# Interface substitutions in an antibody Fv modelled on a DUF2007 domain-containing protein

## The covered surface

The binder covers a face of the target formed largely by two helical stretches, one running from E18 to A30 and the other from E62 to L71. Loop residues, among them G31, P33, E72 and G73, extend it. The face is mixed in character: L22, L26, L70 and L71 offer greasy surface, while E18, E28, E62, E66, R69 and E72 bring charge.

The target is a DUF2007 domain-containing protein from a Bacillota bacterium, and the binder is an antibody Fv. The prefixes H: and L: mark its heavy and light chains; target residues carry no prefix. Antibody numbering is sequential along each chain. All structures here are computed, and so is the direction of every binding change; no measurement has confirmed either.

Target sequence: MNPNNVKWVSVSEFYDPEEAYLVIGLLEAAGIPVKVVRESAGELFGLTVGPLAKIDILVPQEHKSEAERLLEGDLNERTSPGG

Starting design, the first baseline: VH: QVQLQESGAELVRPGASVKLSCKASGYTFTLYGFNWVKQRPGQGLEWIGNINTENGYTNYNQKFKDKATLTVDKSSNTAYIQLSSPTSEDSAVYYCTRFILRFAYWGQGTTLTVSA VL: DIQLTQSPALMSASPGEKVTMTCSASSSVAAIYWYQQKPRSSPKPWIYLSSNLASGVPARFSGSGSGTSYSLTISSMEAEDAATYYCQQFSPGSITFGGGTKLELK

Structure prediction before any mutation:
């Protein structure tokens, strides 16, 4: 896929920067490119107003499934009934 | 079952380039990246860097960017770390790891000894 | 980079004693991971996301904390708990570990 035509998709959203940083660090530790988009009504006019800005964590579409598995873990599958 | 099998212990002379390997099994290799971690004898853990197994993109701890080169071979499900110009400071156990939100898989470690 | 400082570096405890060790971060983090390492073995996941026990970890272990201050507690020391414990965090562009707390059986 051409780098200039990468489709970025959201894999998680946060309002707490610390939580976003943890997820960014984890995704980068898996070698997944990360793009961060901050949605802020307060930044619309150069001012911060209203509730906390949303932090959207995006990855290339070809990495979406990989990112989701990392965030839900190998234990994403339910434990076997006997286990 | 996920397994990360690292190459055997190495004894090298200073300056002799060395390449350590980590072979993955029990999952689809390209679905997860690898990290490498260094542990000198009797000391703590240092993150070296990571590599994406699908496209080969790397991120390095600044401390190691001129020391370590990470690569992967998708056909053999193997990740590599190459250490340039080894010195006694590079004598350590090197682990490959795979991190996820709620767990981590570690290889058994490869001991590298750089002779004086 | 976020620096993690573990205290104490070395401690000992008798069977049955309560053990607490700490991990301090140079700036606030959302969570800390803990690993147990015994000699000649790789680190084992022990506690994830600050307070959740990894599979197979005895219930006498617990993790707590927030912000810059985190701890691992053993409610009643057992001989098998003698090991070195490392804390770890994820942040953009970096993974860092604490220097470790070595726990010895007294």
């Amino acid at each position: 896929m051409n780098p200039n035509n990468v489709k970025w998709v959201s894999v998680s959203e946060f309002y707490d920067p610390e939580e976003a940083y943890l997820v960014i660090g984890l995704l980068e530790a898996a070698g997944i490119p990360v793009k961060v988009v901050r949605e802020s009504a307060g930044e619309l006019f150069g001012l911060t107003v209203g509730p906390l800005a949303k932090i959207d964590i995006l990855v290339p579409q070809e990495h979406k499934s990989e990112a989701e598995r990392l965030l839900e873990g190998d234990l994403n599958e339910r434990t076997s009934p006997g286990g | 079952q996920v397994q990360l099998q690292e190459s055997g212990a190495e004894l090298v002379r200073p300056g002799a380039s060395v390449k350590l390997s980590c072979k993955a099994s029990g999952y689809t290799f390209t679905l997860y990246g690898f990290n490498w971690v260094k542990q000198r004898p009797g000391q703590g853990l240092e993150w070296i860097g990571n590599i994406n197994t699908e496209n080969g993109y790397t991120n390095y701890n600044q401390k190691f960017k001129d020391k370590a080169t990470l690569t992967v071979d998708k056909s053999s499900n193997t990740a590599y770390i190459q250490l340039s110009s080894p010195t006694s400071e590079d004598s350590a156990v090197y682990y490959c790891t795979r991190f996820i939100l709620r767990f981590a898989y570690w290889g058994q470690g490869t001991t590298l000894t750089v002779s004086a | 980079d976020i620096q993690l400082t573990q205290s104490p570096a070395l401690m000992s405890a008798s069977p049955g004693e309560k053990v607490t060790m700490t991990c301090s971060a140079s700036s606030s983090v959302a969570a800390i991971y803990w690993y147990q390492q015994k000699p000649r073995s790789s680190p084992k996941p022990w506690i994830y996301l600050s307070s959740n026990l990894a599979s197979g970890v005895p219930a006498r272990f617990s993790g707590s904390g927030s912000g810059t201050s985190y701890s691992l507690t053993i409610s009643s020391m057992e001989a098998e708990d003698a090991a070195t414990y490392y804390c770890q965090q994820f942040s953009p562009g970096s993974i860092t570990f604490g220097g470790g707390t070595k726990l010895e059986l007294k």

In this design, the side chains of H:N35, H:N50 and H:N52 hydrogen-bond to the backbone of A29, E28 and G31. From the light chain, L:F90 sits against G25, L26 and A29, and L:P92 against Y21 and I24.

## Heavy-chain loops near R69 to L71

In round 1, the substitution H:L101N in CDR-H3 is expected to reduce affinity strongly. In the baseline, H:L101 nestles against L26 and L71 and pairs backbone to backbone with L70. The variant's pose is too uncertain to show what replaces these contacts. Polar asparagine is probably a poor substitute for leucine in such greasy surroundings. The baseline is unchanged.

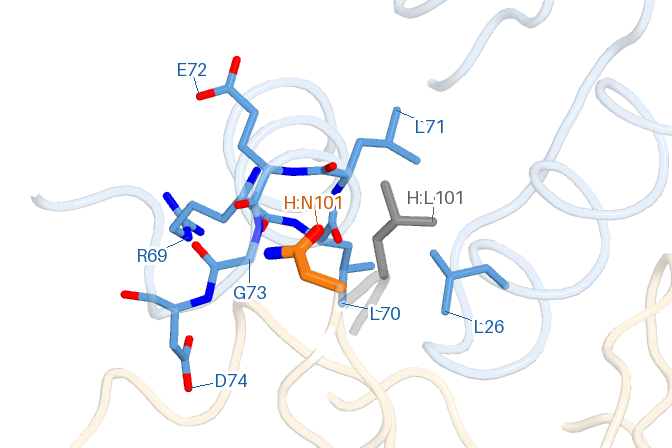
H:L101N in CDR-H3, with the old side chain gray, the new one orange and target residues including L26, L70 and L71 blue, the variant being laid onto the earlier pose. These views use one predicted model apiece and draw its polar contacts as dashes; the text goes by what most predictions agree on, which may be fewer bonds.

Round 2 tests H:L31R in CDR-H1, which is expected to reduce affinity. The original leucine lies against R69. No reliable pose is available for the arginine, but a second positive charge near R69 is a likely handicap. The starting design remains the baseline.

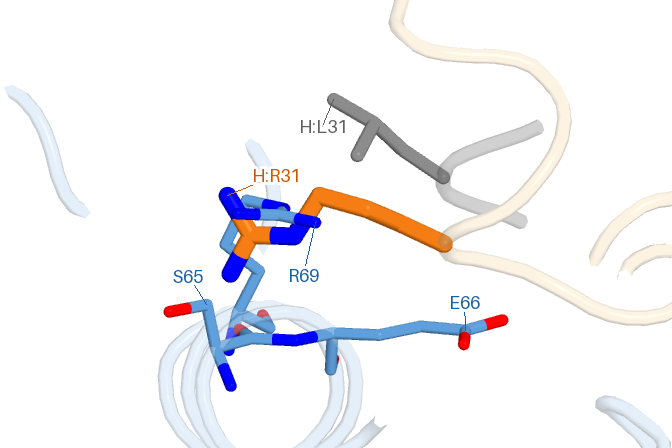
H:L31R laid onto the earlier pose, with S65, E66 and R69.

Round 3 combines H:T53S in CDR-H2 with H:I100D in CDR-H3, and affinity is expected to stay about the same. Residue H:53 has no lasting target contact before or after. H:I100 rests on L70, whereas H:D100 makes only slight contact with L26 and L70. Meanwhile L:F90 gains contact with L22, which may offset that loss. Neither substitution is carried forward.

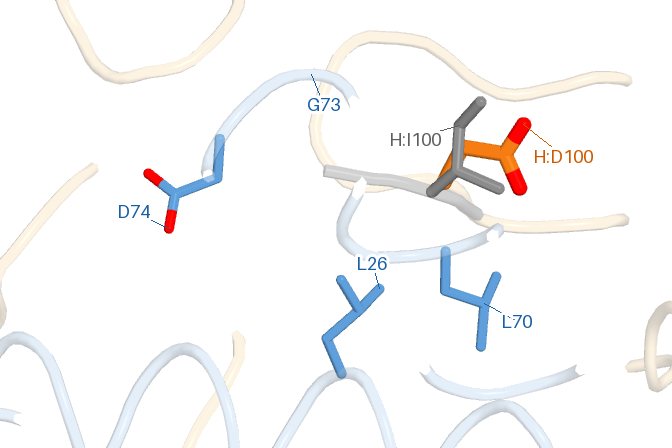
H:I100D in CDR-H3, with L26, L70, G73 and D74.

## CDR-H2, CDR-L2 and the R69 contact

For round 4, H:I51S in CDR-H2 is paired with L:L49S in CDR-L2, and together they are expected to reduce affinity strongly. In the baseline, H:I51 only grazes A30 and G31, and L:L49 only grazes L22. The variant has no dependable pose. Such small contacts don't explain so large a loss, and the two changes can't be separated. The baseline stands.

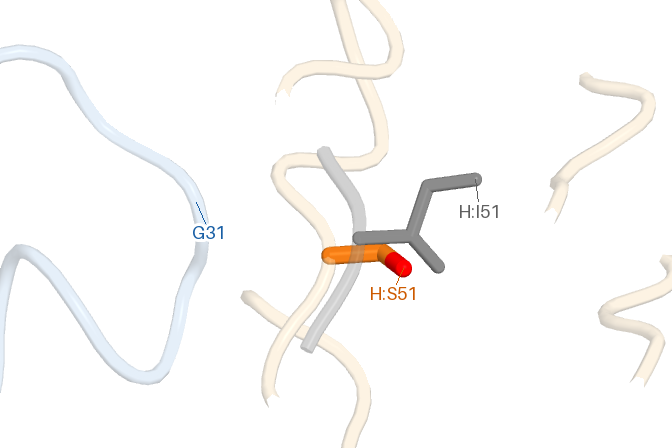
H:I51S laid onto the earlier pose, with G31.

Round 5 returns to CDR-H1 with H:L31D, which is expected to enhance affinity. The aspartate still lies against R69, as leucine did, and adds a salt bridge to it. The backbone pairing between H:G33 and A30 disappears. Opposite charge probably suits R69 here. H:D31 joins the baseline.

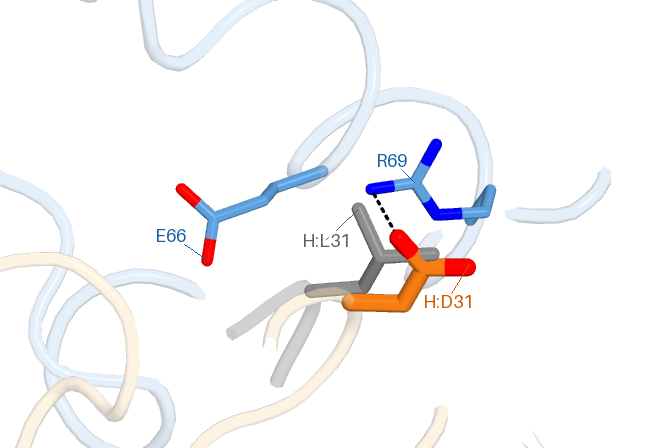
H:L31D in CDR-H1, with E66 and R69.

In round 6, H:D31Q is joined by L:S91V and L:G93R, both in CDR-L3; the set is expected to reduce affinity. H:Q31 remains against R69 but has no salt bridge. L:V91 touches Y21 and G25 as slightly as the serine did, and the backbone of L:R93 keeps the hydrogen bond to E28 that L:G93 made. Elsewhere, the H:R102 side chain loses its bond to the backbone of L71. Losing the charge at H:31 is a plausible cause, though not an isolated one. H:D31 stays in the baseline.

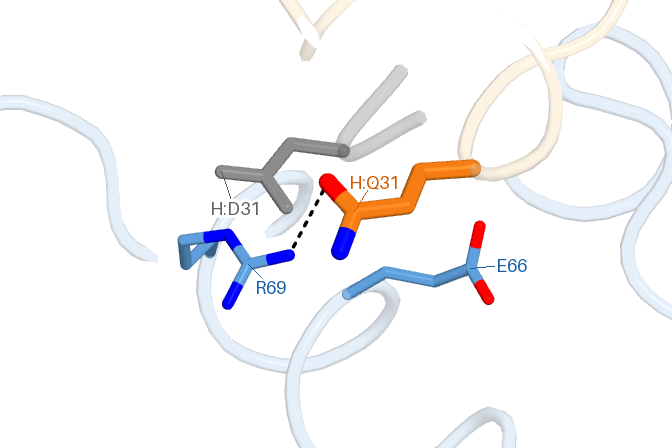
H:D31Q in CDR-H1, with E66 and R69.

## The G31 edge and the light-chain loops

Round 7 makes a single change in CDR-H2, H:N52M, and it is expected to reduce affinity. The asparagine hydrogen-bonds to the backbone of G31 and to E66. Methionine instead rests on G31 and H63, with neither bond. H:N35 also loses contact with A29, and H:R102 its bonds to the backbone of L71 and E72. Methionine's nonpolar side chain probably can't replace the asparagine's hydrogen bonding. The baseline keeps H:N52.

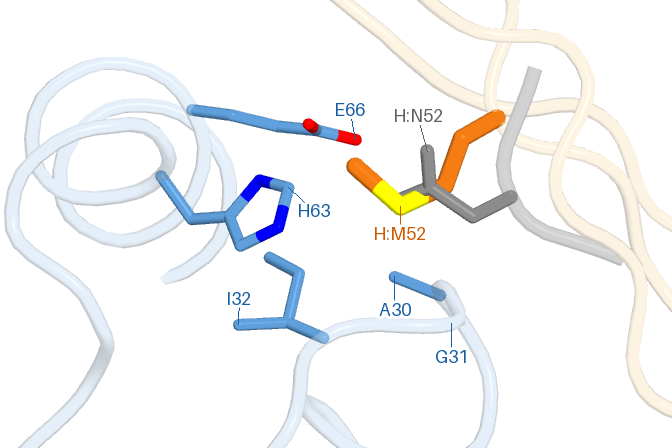
H:N52M in CDR-H2, with A30, G31, I32, H63 and E66.

With L:A31G in CDR-L1 and L:S55L in CDR-L2, round 8 is expected to reduce affinity. At L:31, the slight contact with L22 survives the change. L:S55 has no steady contact, while L:L55 brushes R78 and S80. The interface thins elsewhere, where H:R102 loses its bonds to the backbone of L71 and E72. The contacts don't show why, or which substitution matters. Neither is kept.

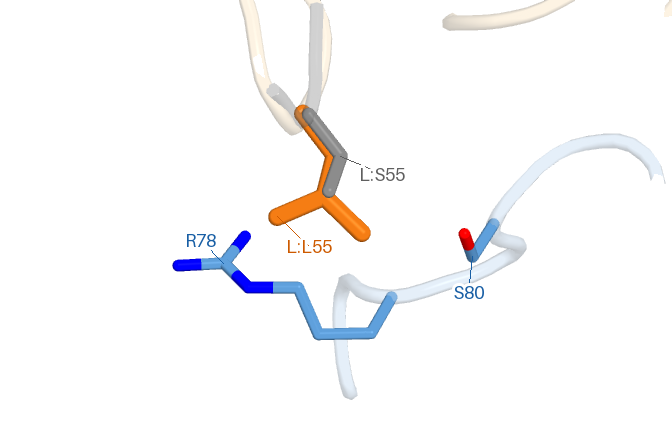
L:S55L in CDR-L2, with R78 and S80 and the old binder laid onto the new pose.

Round 9 joins L:S28Y in CDR-L1 to L:S91I in CDR-L3, and affinity is expected to fall strongly. In the baseline, L:S28 hydrogen-bonds to E18, and L:S91 is lightly in touch with Y21 and G25. The new contacts can't be read with confidence. Both replacements are much larger than serine, so crowding is possible, but the pair leaves its source open. Both serines remain.

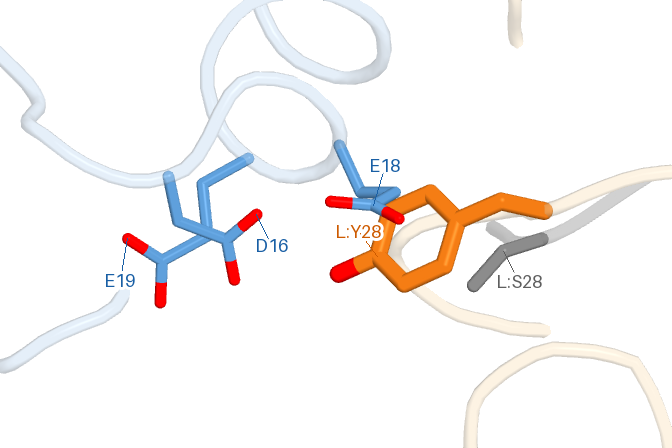
L:S28Y laid onto the earlier pose, with D16, E18 and E19.

## CDR-H1 and CDR-H2 beside E62, H63 and E66

Round 10 pairs H:D31G in CDR-H1 with H:N55Y in CDR-H2, and the combination is expected to enhance affinity. H:G31 gives up the R69 salt bridge and only skims A30 and E66. At H:55, asparagine's hydrogen bond to H63 gives way to a tyrosine that bonds to E62 and lies against both E62 and H63. H:N35 loses contact with A29, and H:R102 its bonds to the backbone of L71 and E72. Tyrosine's larger contact surface may outweigh these losses, though the pair is untested apart. H:G31 and H:Y55 enter the baseline.

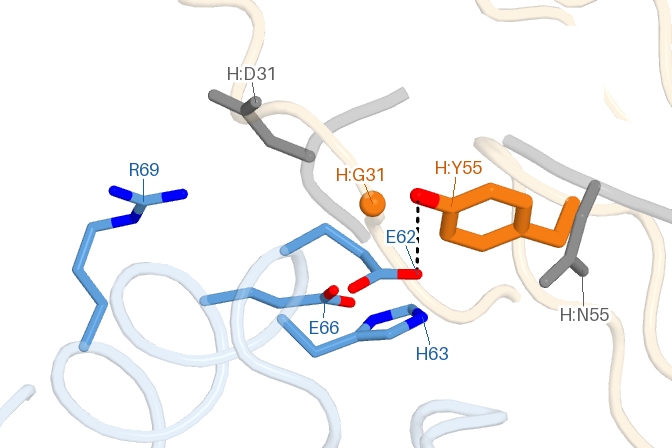
H:D31G and H:N55Y, with E62, H63, E66 and R69.

Round 11 changes three positions, with H:Y32I and H:G33Y in CDR-H1 and L:S28D in CDR-L1, and is expected to reduce affinity strongly. In the baseline, H:Y32 has slight contact with A30 and E66, H:G33 with A29 and A30, and L:S28 hydrogen-bonds to E18. The variant's pose is unreliable. Placing negative aspartate near E18 may contribute, but the three effects can't be divided. The baseline is retained.

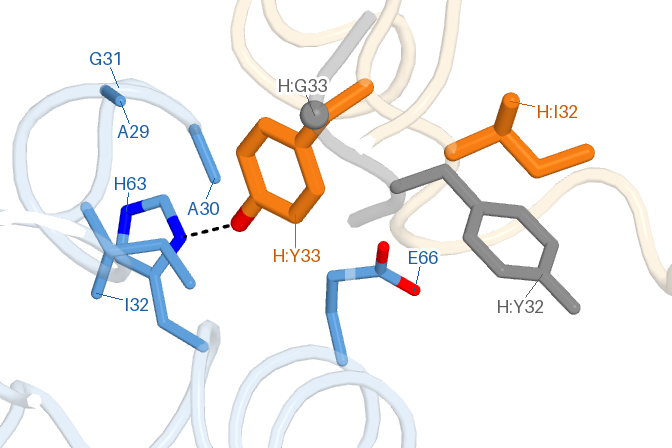
H:Y32I and H:G33Y in CDR-H1, with A29, A30, G31, I32, H63 and E66.

## CDR-H3 and its light-chain partner, CDR-L3

Round 12 alters CDR-H3 at three places, H:I100Y, H:R102K and H:F103R, and is expected to enhance affinity. Before the change, H:I100 lies against G73, H:R102 barely meets D74 and H:F103 has no steady contact. Afterwards, H:Y100 rests on L70, H:K102 on G73, and H:R103 forms a salt bridge with E72. The backbone of H:Y32 also gains a hydrogen bond to E66. The new charge pairing at E72 is a plausible benefit, but the three share the credit. All three join the baseline.

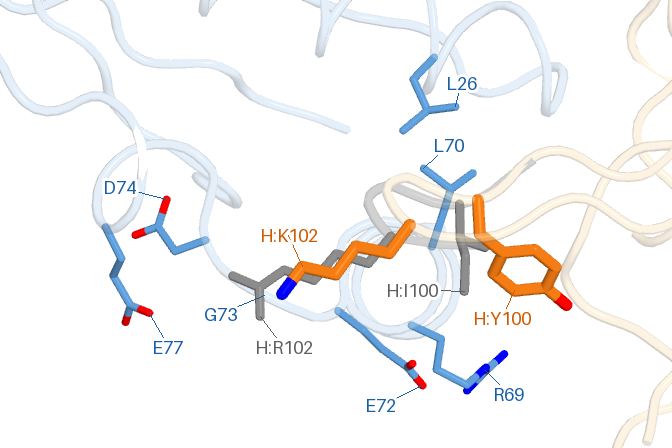
H:I100Y and H:R102K in CDR-H3, with L26, R69, L70, E72, G73, D74 and E77.

Round 13 sets H:K102R beside L:P92S in CDR-L3, and affinity is expected to drop strongly. H:R102 trades contact with G73 for a side-chain bond to the backbone of L71, and H:R103 gains a salt bridge with D74. L:S92 bonds to E28 but gives up the proline's contact with Y21 and I24; H:N52 loses its bond to E66. The lost nonpolar contact at L:92 may outweigh the polar gains, though the pair is not separated. The baseline holds.

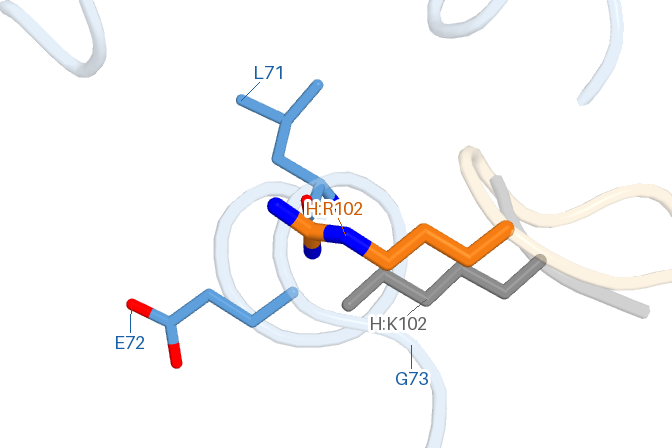
H:K102R in CDR-H3, with L71, E72 and G73.

Round 14 brings together H:Y100L, H:R103K and L:S91D, and is expected to reduce affinity strongly. H:L100 has only slight contact with L26 and L70, and H:K103 has no steady contact, so the E72 salt bridge is gone. L:D91 touches Y21 and G25 as weakly as serine did, while H:Y55 gains a hydrogen bond to E62. Losing the salt bridge probably hurts, but its share is unknown. None of the three is adopted.

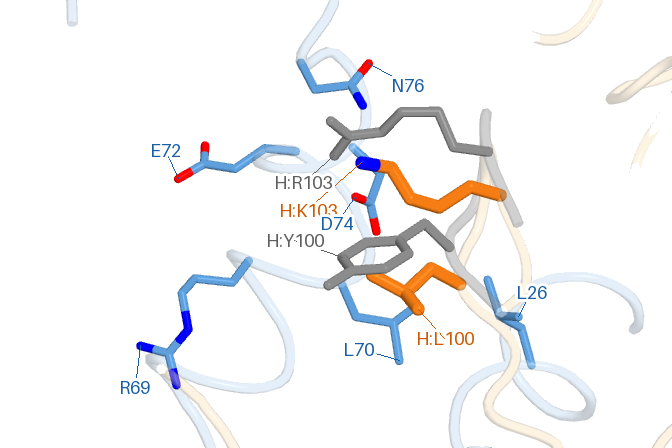
H:Y100L and H:R103K in CDR-H3, with L26, R69, L70, E72, D74 and N76.

## The E66 and R69 pair, and the Y21 pocket

In round 15, H:Y32D and H:N59K, in CDR-H1 and CDR-H2, are expected to reduce affinity. H:Y32 lies against E66 and R69 and hydrogen-bonds to both, using its backbone for E66. H:D32 forms a salt bridge with R69 but sits close to E66, whose like charge probably offsets the gain. H:K59 lies along E28, without the asparagine's bond to that residue's backbone. H:F29 gains contact with R69, but H:N35 and H:N50 lose bonds to the backbone of A29 and E28, and H:Y57 leaves P33. The baseline keeps both original residues.

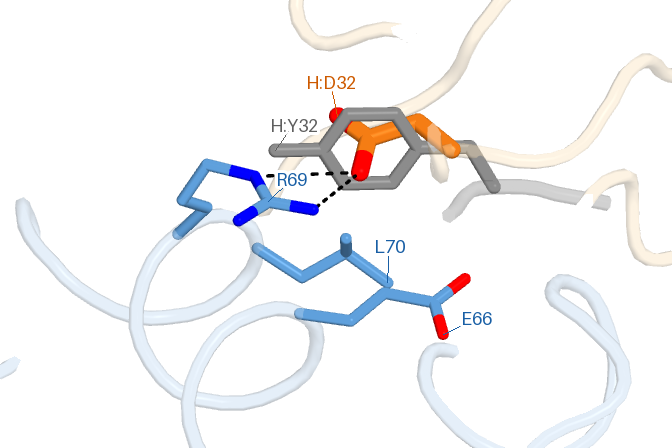
H:Y32D in CDR-H1, with E66, R69 and L70.

Round 16 changes one CDR-L3 residue, L:P92L, and is expected to reduce affinity strongly. Proline lies against Y21 and I24. Leucine contacts Y21 and pairs with it backbone to backbone, but loses I24. The whole pose shifts: H:Y32 loses its backbone bond to E66 and its contact with R69, and H:N52 its bond to the backbone of A30. Leucine's different shape probably disturbs the fit. The baseline is unchanged.

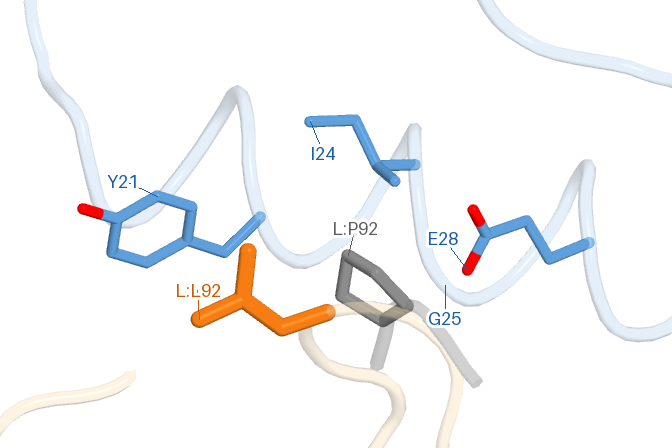
L:P92L in CDR-L3, with Y21, I24, G25 and E28.

The best design overall is therefore the one from round 12. Relative to the start it carries H:L31G, H:N55Y, H:I100Y, H:R102K and H:F103R, and its predicted affinity is much stronger. Its modelled interface is only moderately certain.

Final design: VH: QVQLQESGAELVRPGASVKLSCKASGYTFTGYGFNWVKQRPGQGLEWIGNINTEYGYTNYNQKFKDKATLTVDKSSNTAYIQLSSPTSEDSAVYYCTRFYLKRAYWGQGTTLTVSA VL: DIQLTQSPALMSASPGEKVTMTCSASSSVAAIYWYQQKPRSSPKPWIYLSSNLASGVPARFSGSGSGTSYSLTISSMEAEDAATYYCQQFSPGSITFGGGTKLELK

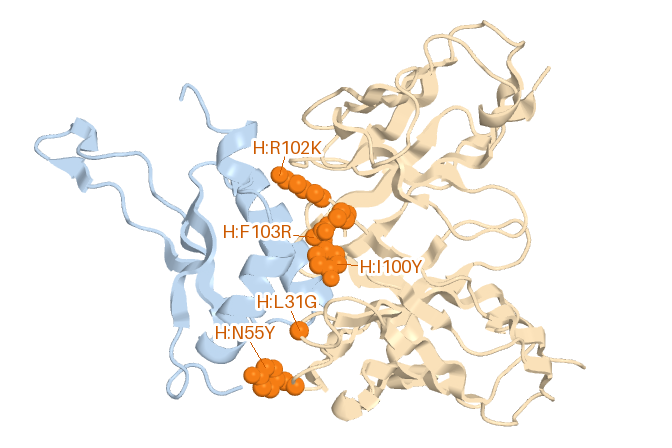
The whole final complex, with the target pale blue, the binder pale orange and the side chains that differ from the start shown as orange spheres.

## What this target wants from a binder

The predictions favor a greasy centre with polar and charged contacts around it. The clearest single-position evidence supports leucine at H:101 against L26 and L71, asparagine at H:52 for hydrogen bonding near G31 and E66, and proline at L:92 against Y21 and I24. Polar asparagine at H:101, methionine at H:52 and leucine at L:92 are each best avoided.

At H:31, beside R69, aspartate is favored over leucine and arginine is disfavored. Glycine is acceptable when tyrosine occupies H:55, where it can cover E62 and H63. Tyrosine at H:32 appears to suit the mixed charges of E66 and R69, though its replacements were tested only in combination.

Around L70 to G73, the predictions favor tyrosine at H:100, lysine at H:102 and arginine at H:103 as a set; the arginine's likely role is to pair with E72. In the light chain, serine at L:28 is the safer choice near E18, since both variants with a replacement there fare much worse, albeit alongside other changes. Small serine at L:91 is also the cautious option. L:F90, which spans L22, G25, L26 and A29 in the final model, was never varied, so its importance is inferred from contacts alone.